Student: The target is a DUF3791 domain-containing protein from Oscillospiraceae, and the binder is a nanobody of 120 residues. Both are numbered sequentially along the chain shown.
Target sequence: MDAFEYSESDVLYTQLSLFQKFMKRHSLDKMTALQLFEENEVFEILSDCCESVQLDGDGEILNDIDALLRNNGVTIE
Starting nanobody sequence: QVQLQESGGGLVQPGGSLRLSCAASGLTSIFYRVSWYRQAPGKERELVATTGSSGSRPQYADSVKGRFTISRDNAKNTVSLQMNSLKPEDTAVYYCNLIQFKGGKNEEYWGQGTQVTVSS

Predicted complex (target, then binder):
């Protein structure tokens, strides 16, 4: 595997894909979802751990994000 | 299973410093939070410091702000608590707490605790 397999563009794609799916899962507008991800460091975690995210299914990652947010007091469905 | 190994406790004079460490093994999620709690004899366990989910946004109890610093080394899965300007009221057993977010669930783990004693 190339040393650059998880480039900045791969990180960005992963972040955007999961963000969009999160919005759809919870029927949230973009600004609300963006605030939740920023305040809870979700983009930073995804950037730091992009390799692990690529190996797991998006649904599993979204479930883990939901658990993190609920633990931080966020009310989401 | 996640296991937590605490170290660094001891006896120190007022005004002194100690550095606690908590090493985590067996993590299966990139989403986890580490906190330090303490419990003095006859008192309830209280939150002292917590990392943010990535370690970039730590939070502290008011009683330790400016004196204690929590830091996270993700490469070693280690969280440290640097305790400066220690006071007798900081005397307690200090516990490492880790919550792992996996499979849509919270999995909570505790260390066995390390004694910190501040006395002249």
């Amino acid at each position: 595997m190339d040393a650059f397999e998880y480039s900045e563009s791969d990180v960005l794609y992963t972040q955007l894909s999961l963000f969009q799916k999160f919005m759809k899962r919870h029927s949230l507008d973009k600004m609300t979802a963006l605030q939740l991800f920023e305040e809870n460091e979700v983009f930073e975690i995804l950037s730091d751990c992009c390799e692990s995210v690529q190996l797991d299914g998006d649904g599993e990652i979204l479930n883990d994000i939901d658990a993190l947010l609920r633990n931080n007091g966020v009310t989401i469905e | 299973q996640v296991q937590l190994q605490e170290s660094g406790g001891g006896l120190v004079q007022p005004g002194g410093s100690l550095r606690l460490s908590c090493a985590a093994s067996g993590l299966t999620s990139i989403f986890y939070r580490v906190s330090w709690y303490r419990q003095a004899p006859g008192k309830e366990r209280e939150l002292v410091a917590t990392t943010g989910s990535s370690g970039s946004r730590p939070q502290y109890a008011d009683s330790v702000k400016g004196r204690f610093t929590i830091s996270r080394d993700n490469a070693k899965n280690t969280v440290s608590l640097q305790m400066n300007s220690l006071k007798p009221e900081d005397t307690a057993v200090y516990y490492c707490n880790l919550i792992q977010f996996k499979g849509g669930k919270n999995e909570e783990y505790w260390g066995q605790g390390t004694q910190v004693t501040v006395s002249s």
What does the site on the target look like?

Tutor: It is mostly helical. Greasy residues such as Ile45, Ile61, Ile65 and Leu68 sit among acidic ones such as Glu41, Glu44, Asp48 and Asp64, with Asn71 and Asn72 at one edge. The nanobody meets it with its three CDR loops. Structures and binding effects alike are judged in silico, from a model's reading of the interface, and nothing here is measured.

Student: Take F101Y first, in CDR3. Does this replacement turn the nanobody into a better or a worse binder?

Tutor: A worse binder, by prediction, so the starting design remains the parent sequence. Phe101 lies against the target's Ala67, Leu68 and Asn71. For Tyr101 the model finds no position it can trust, so the new contacts are unknown. Tyrosine keeps the ring but adds a polar hydroxyl, which may be unwelcome beside Ala67 and Leu68.

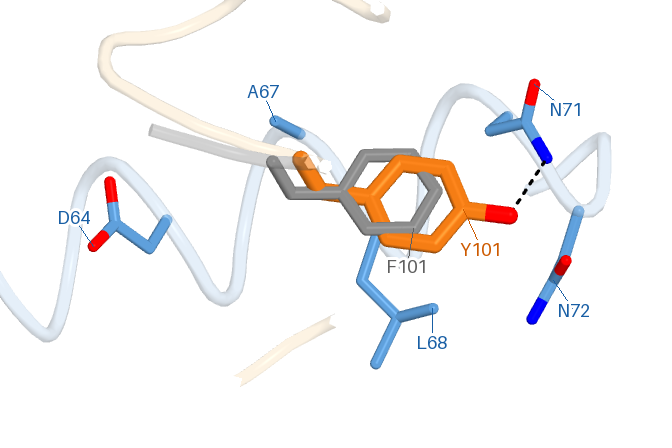
F101Y, with the old side chain in gray, the new one in orange and the target's Asp64, Ala67, Leu68, Asn71 and Asn72 in blue. These views use one predicted model apiece and draw its polar contacts as dashes; the discussion ignores those that don't recur across predictions.

Student: Now a double replacement, I30Y in CDR1 with S54H in CDR2. Does this design weaken or strengthen the association with the target?

Tutor: It is predicted to do neither, and the parent sequence stays. Ile30 touches the target's Ile45 and Cys49, while Tyr30 touches Asp48, Cys49 and Ser52. His54 keeps Ser54's backbone hydrogen bond to Glu41 and its contacts with Glu41, Glu44 and Ile45. It loses the side chain's bond to Glu41 but gains one to Asp48. Elsewhere, the binder's Arg57 gives up its salt bridge with Glu38. Gains and losses may roughly cancel, and the pair can't tell us what either replacement does alone.

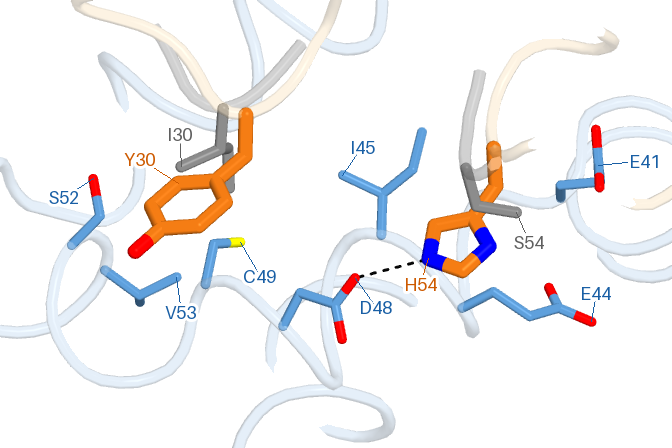
I30Y and S54H, with the target's Glu41, Glu44, Ile45, Asp48, Cys49, Ser52 and Val53.

Student: What about S54N by itself? If it were made, would the nanobody lose its grip?

Tutor: Yes, the grip is expected to loosen, and the parent sequence is kept. Ser54 is small, hydrogen-bonds to Glu41 through both backbone and side chain, and touches Glu44 and Ile45. The model can't place Asn54 reliably. Asparagine is also polar but bulkier, so a lack of room is one possible reason, though no contacts are available to confirm it.

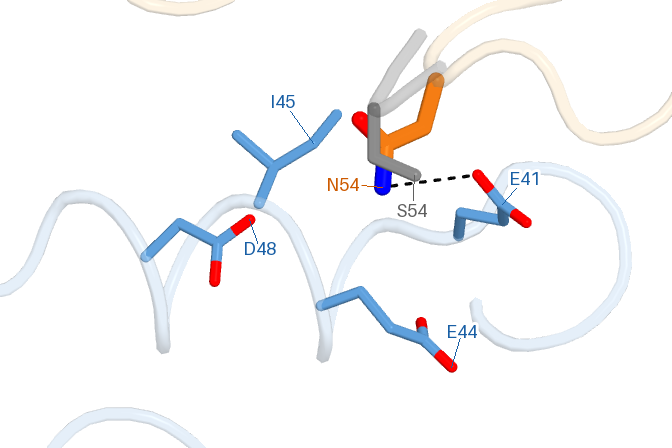
S54N, with the target's Glu41, Glu44, Ile45 and Asp48.

Student: Back to CDR3, with F101L. Does that weaken the interaction?

Tutor: Yes, the model predicts a weaker interaction, and the parent sequence is unchanged. Phe101 is still the residue resting on Ala67, Leu68 and Asn71, and Leu101 has no dependable modelled position. Leucine is greasy but smaller and has no aromatic ring. Set beside F101Y, this suggests that neither a ring alone nor greasiness alone is enough here.

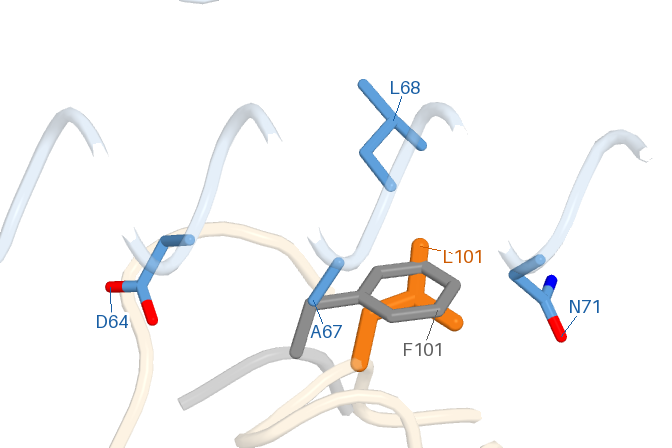
F101L, with the target's Asp64, Ala67, Leu68 and Asn71.

Student: Next is G52N, in CDR2. Is it a gain-of-affinity replacement?

Tutor: Yes, predicted affinity improves, and the design with Asn52 becomes the parent sequence. Gly52 has no side chain and only grazes the target's Glu41, whereas Asn52 hydrogen-bonds to it. The binder's Arg72 also gains a salt bridge with Asp48. There are costs: Arg33 loses its hydrogen bonds to Asn71 and Asn72, and Ser53 loses a backbone bond to Glu41. The likely benefit is a polar side chain where there was none.

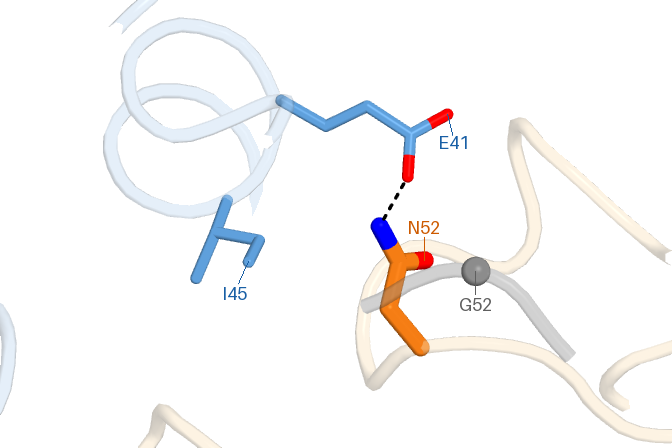
G52N, with the target's Glu41 and Ile45.

Student: On that parent, consider F31W in CDR1. Does it make a better or a worse binder?

Tutor: A much worse one, according to the model, so the Asn52 design stays the parent sequence. Phe31 is well buried among the target's Ile45, Leu46, Ile61, Asp64, Ile65 and Leu68. Trp31 gets no trustworthy placement. Tryptophan is larger, so it may not fit this version of the interface, but the contacts can't settle that.

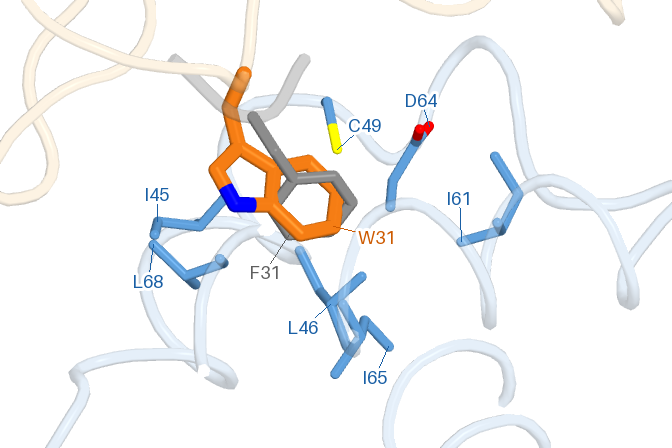
F31W on the Asn52 parent, with the target's Ile45, Leu46, Cys49, Ile61, Asp64, Ile65 and Leu68.

Student: And S56D, in CDR2? Does it weaken or strengthen the association?

Tutor: It weakens it severely, by prediction, and the parent sequence stands. Ser56 hydrogen-bonds to the target's Glu41 and Glu44. Asp56 can't be placed with confidence, but its negative charge would arrive beside two more negative charges, and repulsion is the probable reason.

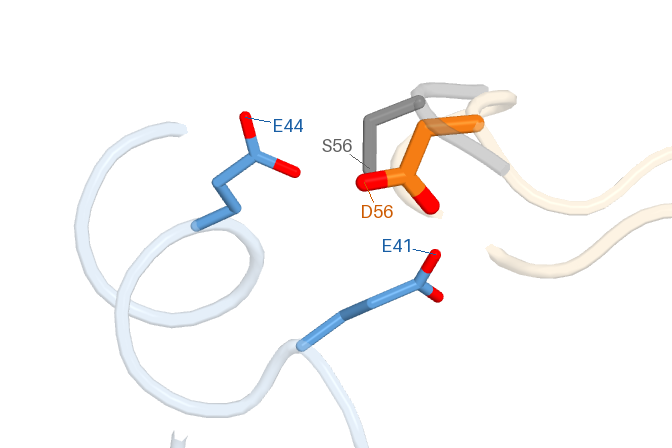
S56D, with the target's Glu41 and Glu44.

Student: R33K, in CDR1, keeps the positive charge. Would the nanobody lose its grip with it?

Tutor: Yes, a looser grip is predicted, and the parent sequence doesn't change. The local contacts explain little: Arg33 just reaches Asn72 in this parent, and Lys33 just reaches Asn71 and Asn72. The one recorded loss is at the binder's Arg57, whose side chain no longer hydrogen-bonds to the backbone of Glu39. That may contribute, but the cause remains unclear.

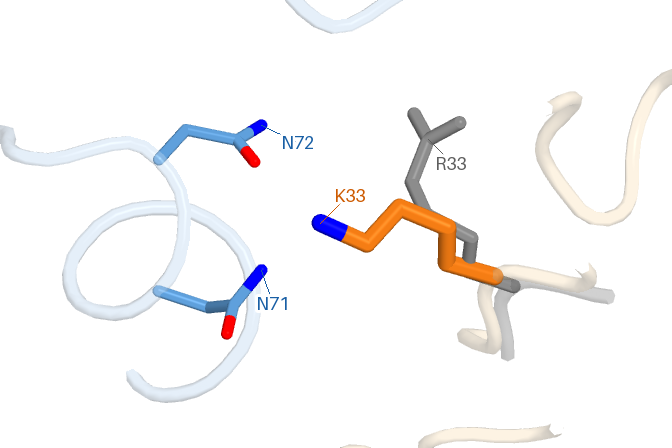
R33K on the Asn52 parent, with the target's Asn71 and Asn72.

Student: Now two together: N52L in CDR2 and K102R in CDR3. Does this pair weaken the interaction?

Tutor: No, the interaction is predicted to tighten by a large margin, and the design with Leu52 and Arg102 becomes the parent sequence. Asn52's hydrogen bond to Glu41 is gone, and Leu52 instead rests on Glu41 and Leu68. Residue 102 makes only slight contact with Asp64 before and after. Around them, Ile30 reaches Leu46, Arg33 hydrogen-bonds to Asn72, and Ser54 to Glu41. A greasy side chain meeting Leu68 is a plausible source of the gain, but the two replacements came together, so neither can claim it.

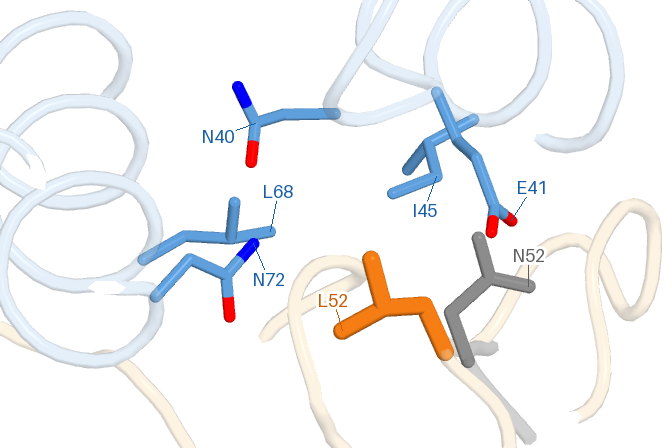
N52L, with the target's Asn40, Glu41, Ile45, Leu68 and Asn72.

Student: Position 54 again, on the new parent: S54R. Is it a gain-of-affinity replacement?

Tutor: No, affinity is predicted to fall, and the parent sequence is retained. Arg54 does form a salt bridge with the target's Asp48 and still touches Glu44. But Ser54's hydrogen bond to Glu41 and its contact with Ile45 are both lost. It seems the new charge pairing doesn't repay those losses.

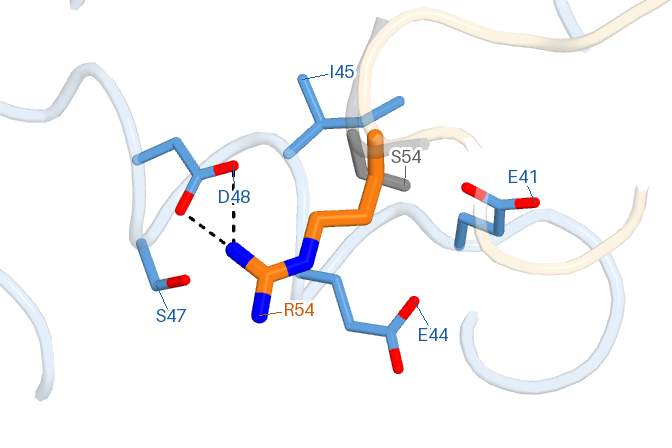
S54R on the Leu52 and Arg102 parent, with the target's Glu41, Glu44, Ile45, Ser47 and Asp48.

Student: Suppose R33K is made on this parent. Better binder or worse?

Tutor: Neither; the model rates it comparable, so the parent sequence stays. Arg33 now hydrogen-bonds to Asn72, and Lys33 bonds to both Asn71 and Asn72. Both side chains are long and positively charged, which probably lets either serve these polar neighbours. The same replacement looked harmful on the Asn52 parent, so its effect depends on the surroundings.

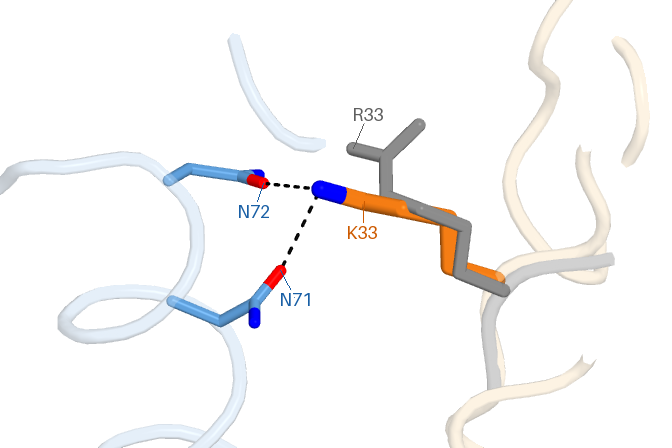
R33K on the Leu52 and Arg102 parent, with the target's Asn71 and Asn72.

Student: R102Q, in CDR3: does it weaken or strengthen the association?

Tutor: It weakens it, the model predicts, and Arg102 stays in the parent sequence. Arginine and glutamine each make only slight contact with the target's Asp64, so the contacts barely differ. What does differ is charge: glutamine is neutral, and losing a positive charge near an acidic residue may be the reason.

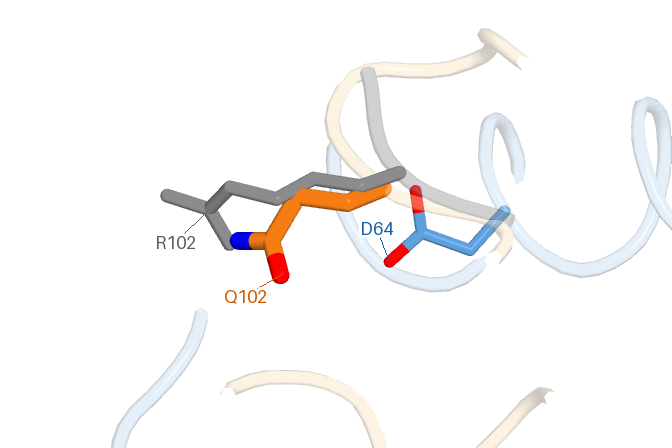
R102Q, with the target's Asp64.

Student: If I30H were made in CDR1, would the grip loosen?

Tutor: Yes, that is what the prediction says, and the parent sequence keeps Ile30. Ile30 nestles against the target's Ile45, Leu46 and Cys49, while His30 touches Cys49 and Ser52. Ser54 also loses its contact with Ile45. A polar ring is probably a poor substitute for a greasy side chain beside Ile45 and Leu46.

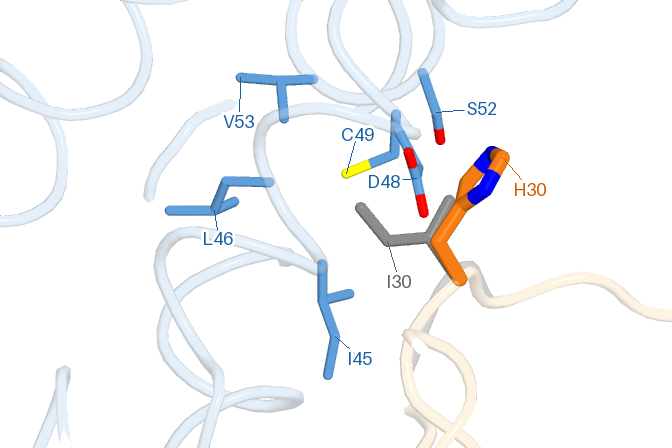
I30H, with the target's Ile45, Leu46, Asp48, Cys49, Ser52 and Val53.

Student: F31W again, this time with Leu52 and Arg102 present. Does it weaken the interaction?

Tutor: No, a tighter interaction is predicted, and the design with Trp31 becomes the parent sequence. Trp31 keeps all of Phe31's contacts, with Ile45, Leu46, Ile61, Asp64, Ile65 and Leu68, and adds Val42. Ser53 also gains contact with Ile45, and Gly104 a backbone hydrogen bond to Asp64. The larger aromatic surface likely helps once it can settle. On the Asn52 parent it fared very badly, so something in the N52L and K102R pair seems to matter, though we can't say which part.

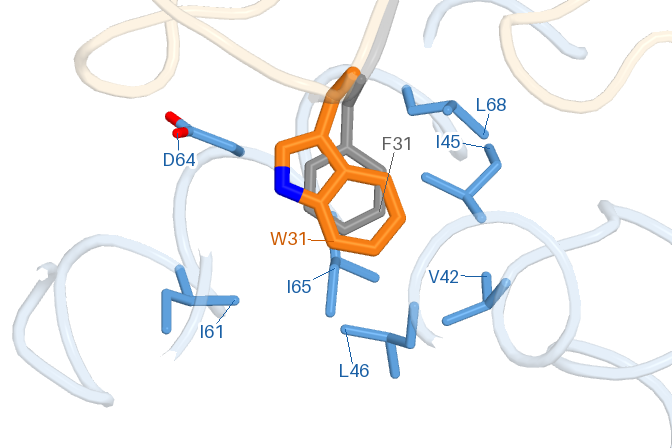
F31W on the Leu52 and Arg102 parent, with the target's Val42, Ile45, Leu46, Ile61, Asp64, Ile65 and Leu68.

Student: I30L swaps one greasy residue for another. Is it a gain-of-affinity replacement?

Tutor: No, it is predicted to cut affinity sharply, and the parent sequence is unchanged. Ile30 touches the target's Ile45, Cys49 and Val53, but Leu30 touches Cys49 and Ser52. Arg57 gains a salt bridge with Glu44, while Ser53 loses Ile45 and Ser56 loses its bond to Glu44. The two side chains are equally greasy but differently branched, so shape probably matters here.

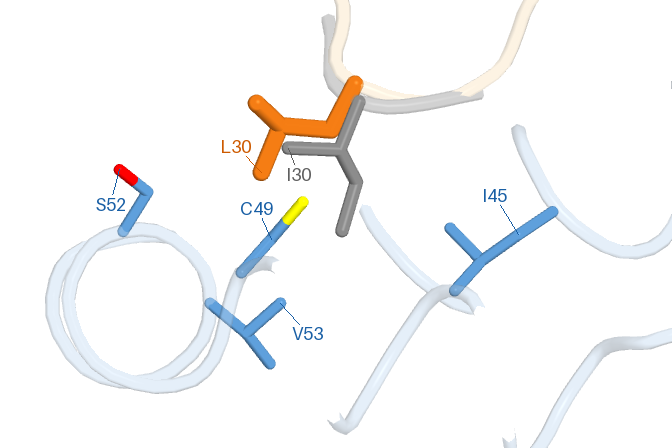
I30L, with the target's Ile45, Cys49, Ser52 and Val53.

Student: S56R, in CDR2, puts a positive charge where S56D put a negative one. Better or worse binder?

Tutor: Neither, on the model's estimate, so Ser56 remains in the parent sequence. Ser56 hydrogen-bonds to Glu41 and Glu44. Arg56 touches both, bonds to Glu41 through its backbone, and forms a salt bridge with Asp48. A positive charge suits these acidic neighbours, but it appears only to replace what serine already provides.

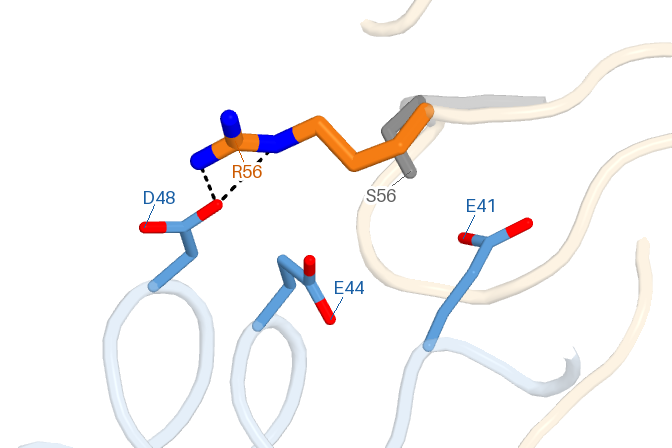
S56R, with the target's Glu41, Glu44 and Asp48.

Student: And I30Y together with S54R: does this pair weaken or strengthen the association?

Tutor: It weakens it greatly, by prediction, and the parent sequence stands. Ile30 touches Ile45, Cys49 and Val53, and Ser54 bonds to Glu41 and touches Glu44 and Ile45. Neither new side chain is placed with confidence. S54R alone already looked harmful, but how the damage divides between the two is unknown.

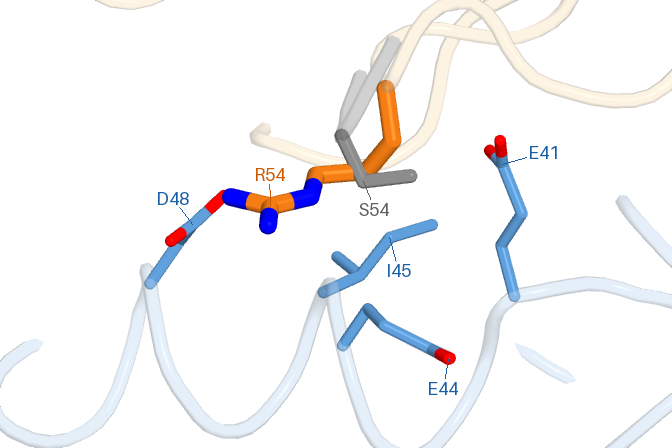
S54R from the I30Y and S54R design, with the target's Glu41, Glu44, Ile45 and Asp48.

Student: Which design is the overall best, then?

Tutor: The one with Trp31, Leu52 and Arg102, which is predicted to bind far better than the starting design. The model is confident of its interface, though whether it really binds is unknown.
Final nanobody sequence: QVQLQESGGGLVQPGGSLRLSCAASGLTSIWYRVSWYRQAPGKERELVATTLSSGSRPQYADSVKGRFTISRDNAKNTVSLQMNSLKPEDTAVYYCNLIQFRGGKNEEYWGQGTQVTVSS

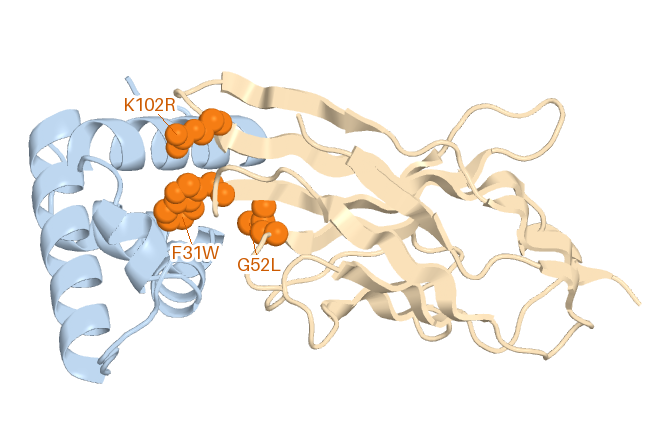
The whole final complex, with the target in pale blue, the binder in pale orange and the side chains that differ from the start as orange spheres.

Student: What does this target want from a binder?

Tutor: The predictions favor greasy side chains over its greasy patch, each suited to its place. At 101, keep phenylalanine, since both tyrosine and leucine looked worse. At 30, keep isoleucine: histidine and leucine both lost ground, and tyrosine was tried only alongside changes at 54. At 31, a large aromatic is favored, with tryptophan ahead only once Leu52 and Arg102 were in place.

At 52, asparagine improved on glycine, and leucine then came with a large gain, shared with K102R. At 102, arginine is favored over glutamine, but its advantage over lysine was never isolated.

Around the acidic residues, small or positive side chains do best, depending on position. Serine is favored at 54, where asparagine and arginine each looked worse, while histidine was level only in company with I30Y. At 56, serine and arginine look equivalent, and aspartate is the one to avoid. At 33, arginine is the safer choice, because lysine matched it on only one of two parents.

So, by these predictions, fill the greasy patch, keep added negative charge away from Glu41 and Glu44, and don't assume that a new salt bridge pays for lost contacts. Retest a replacement when its neighbours change, as F31W shows.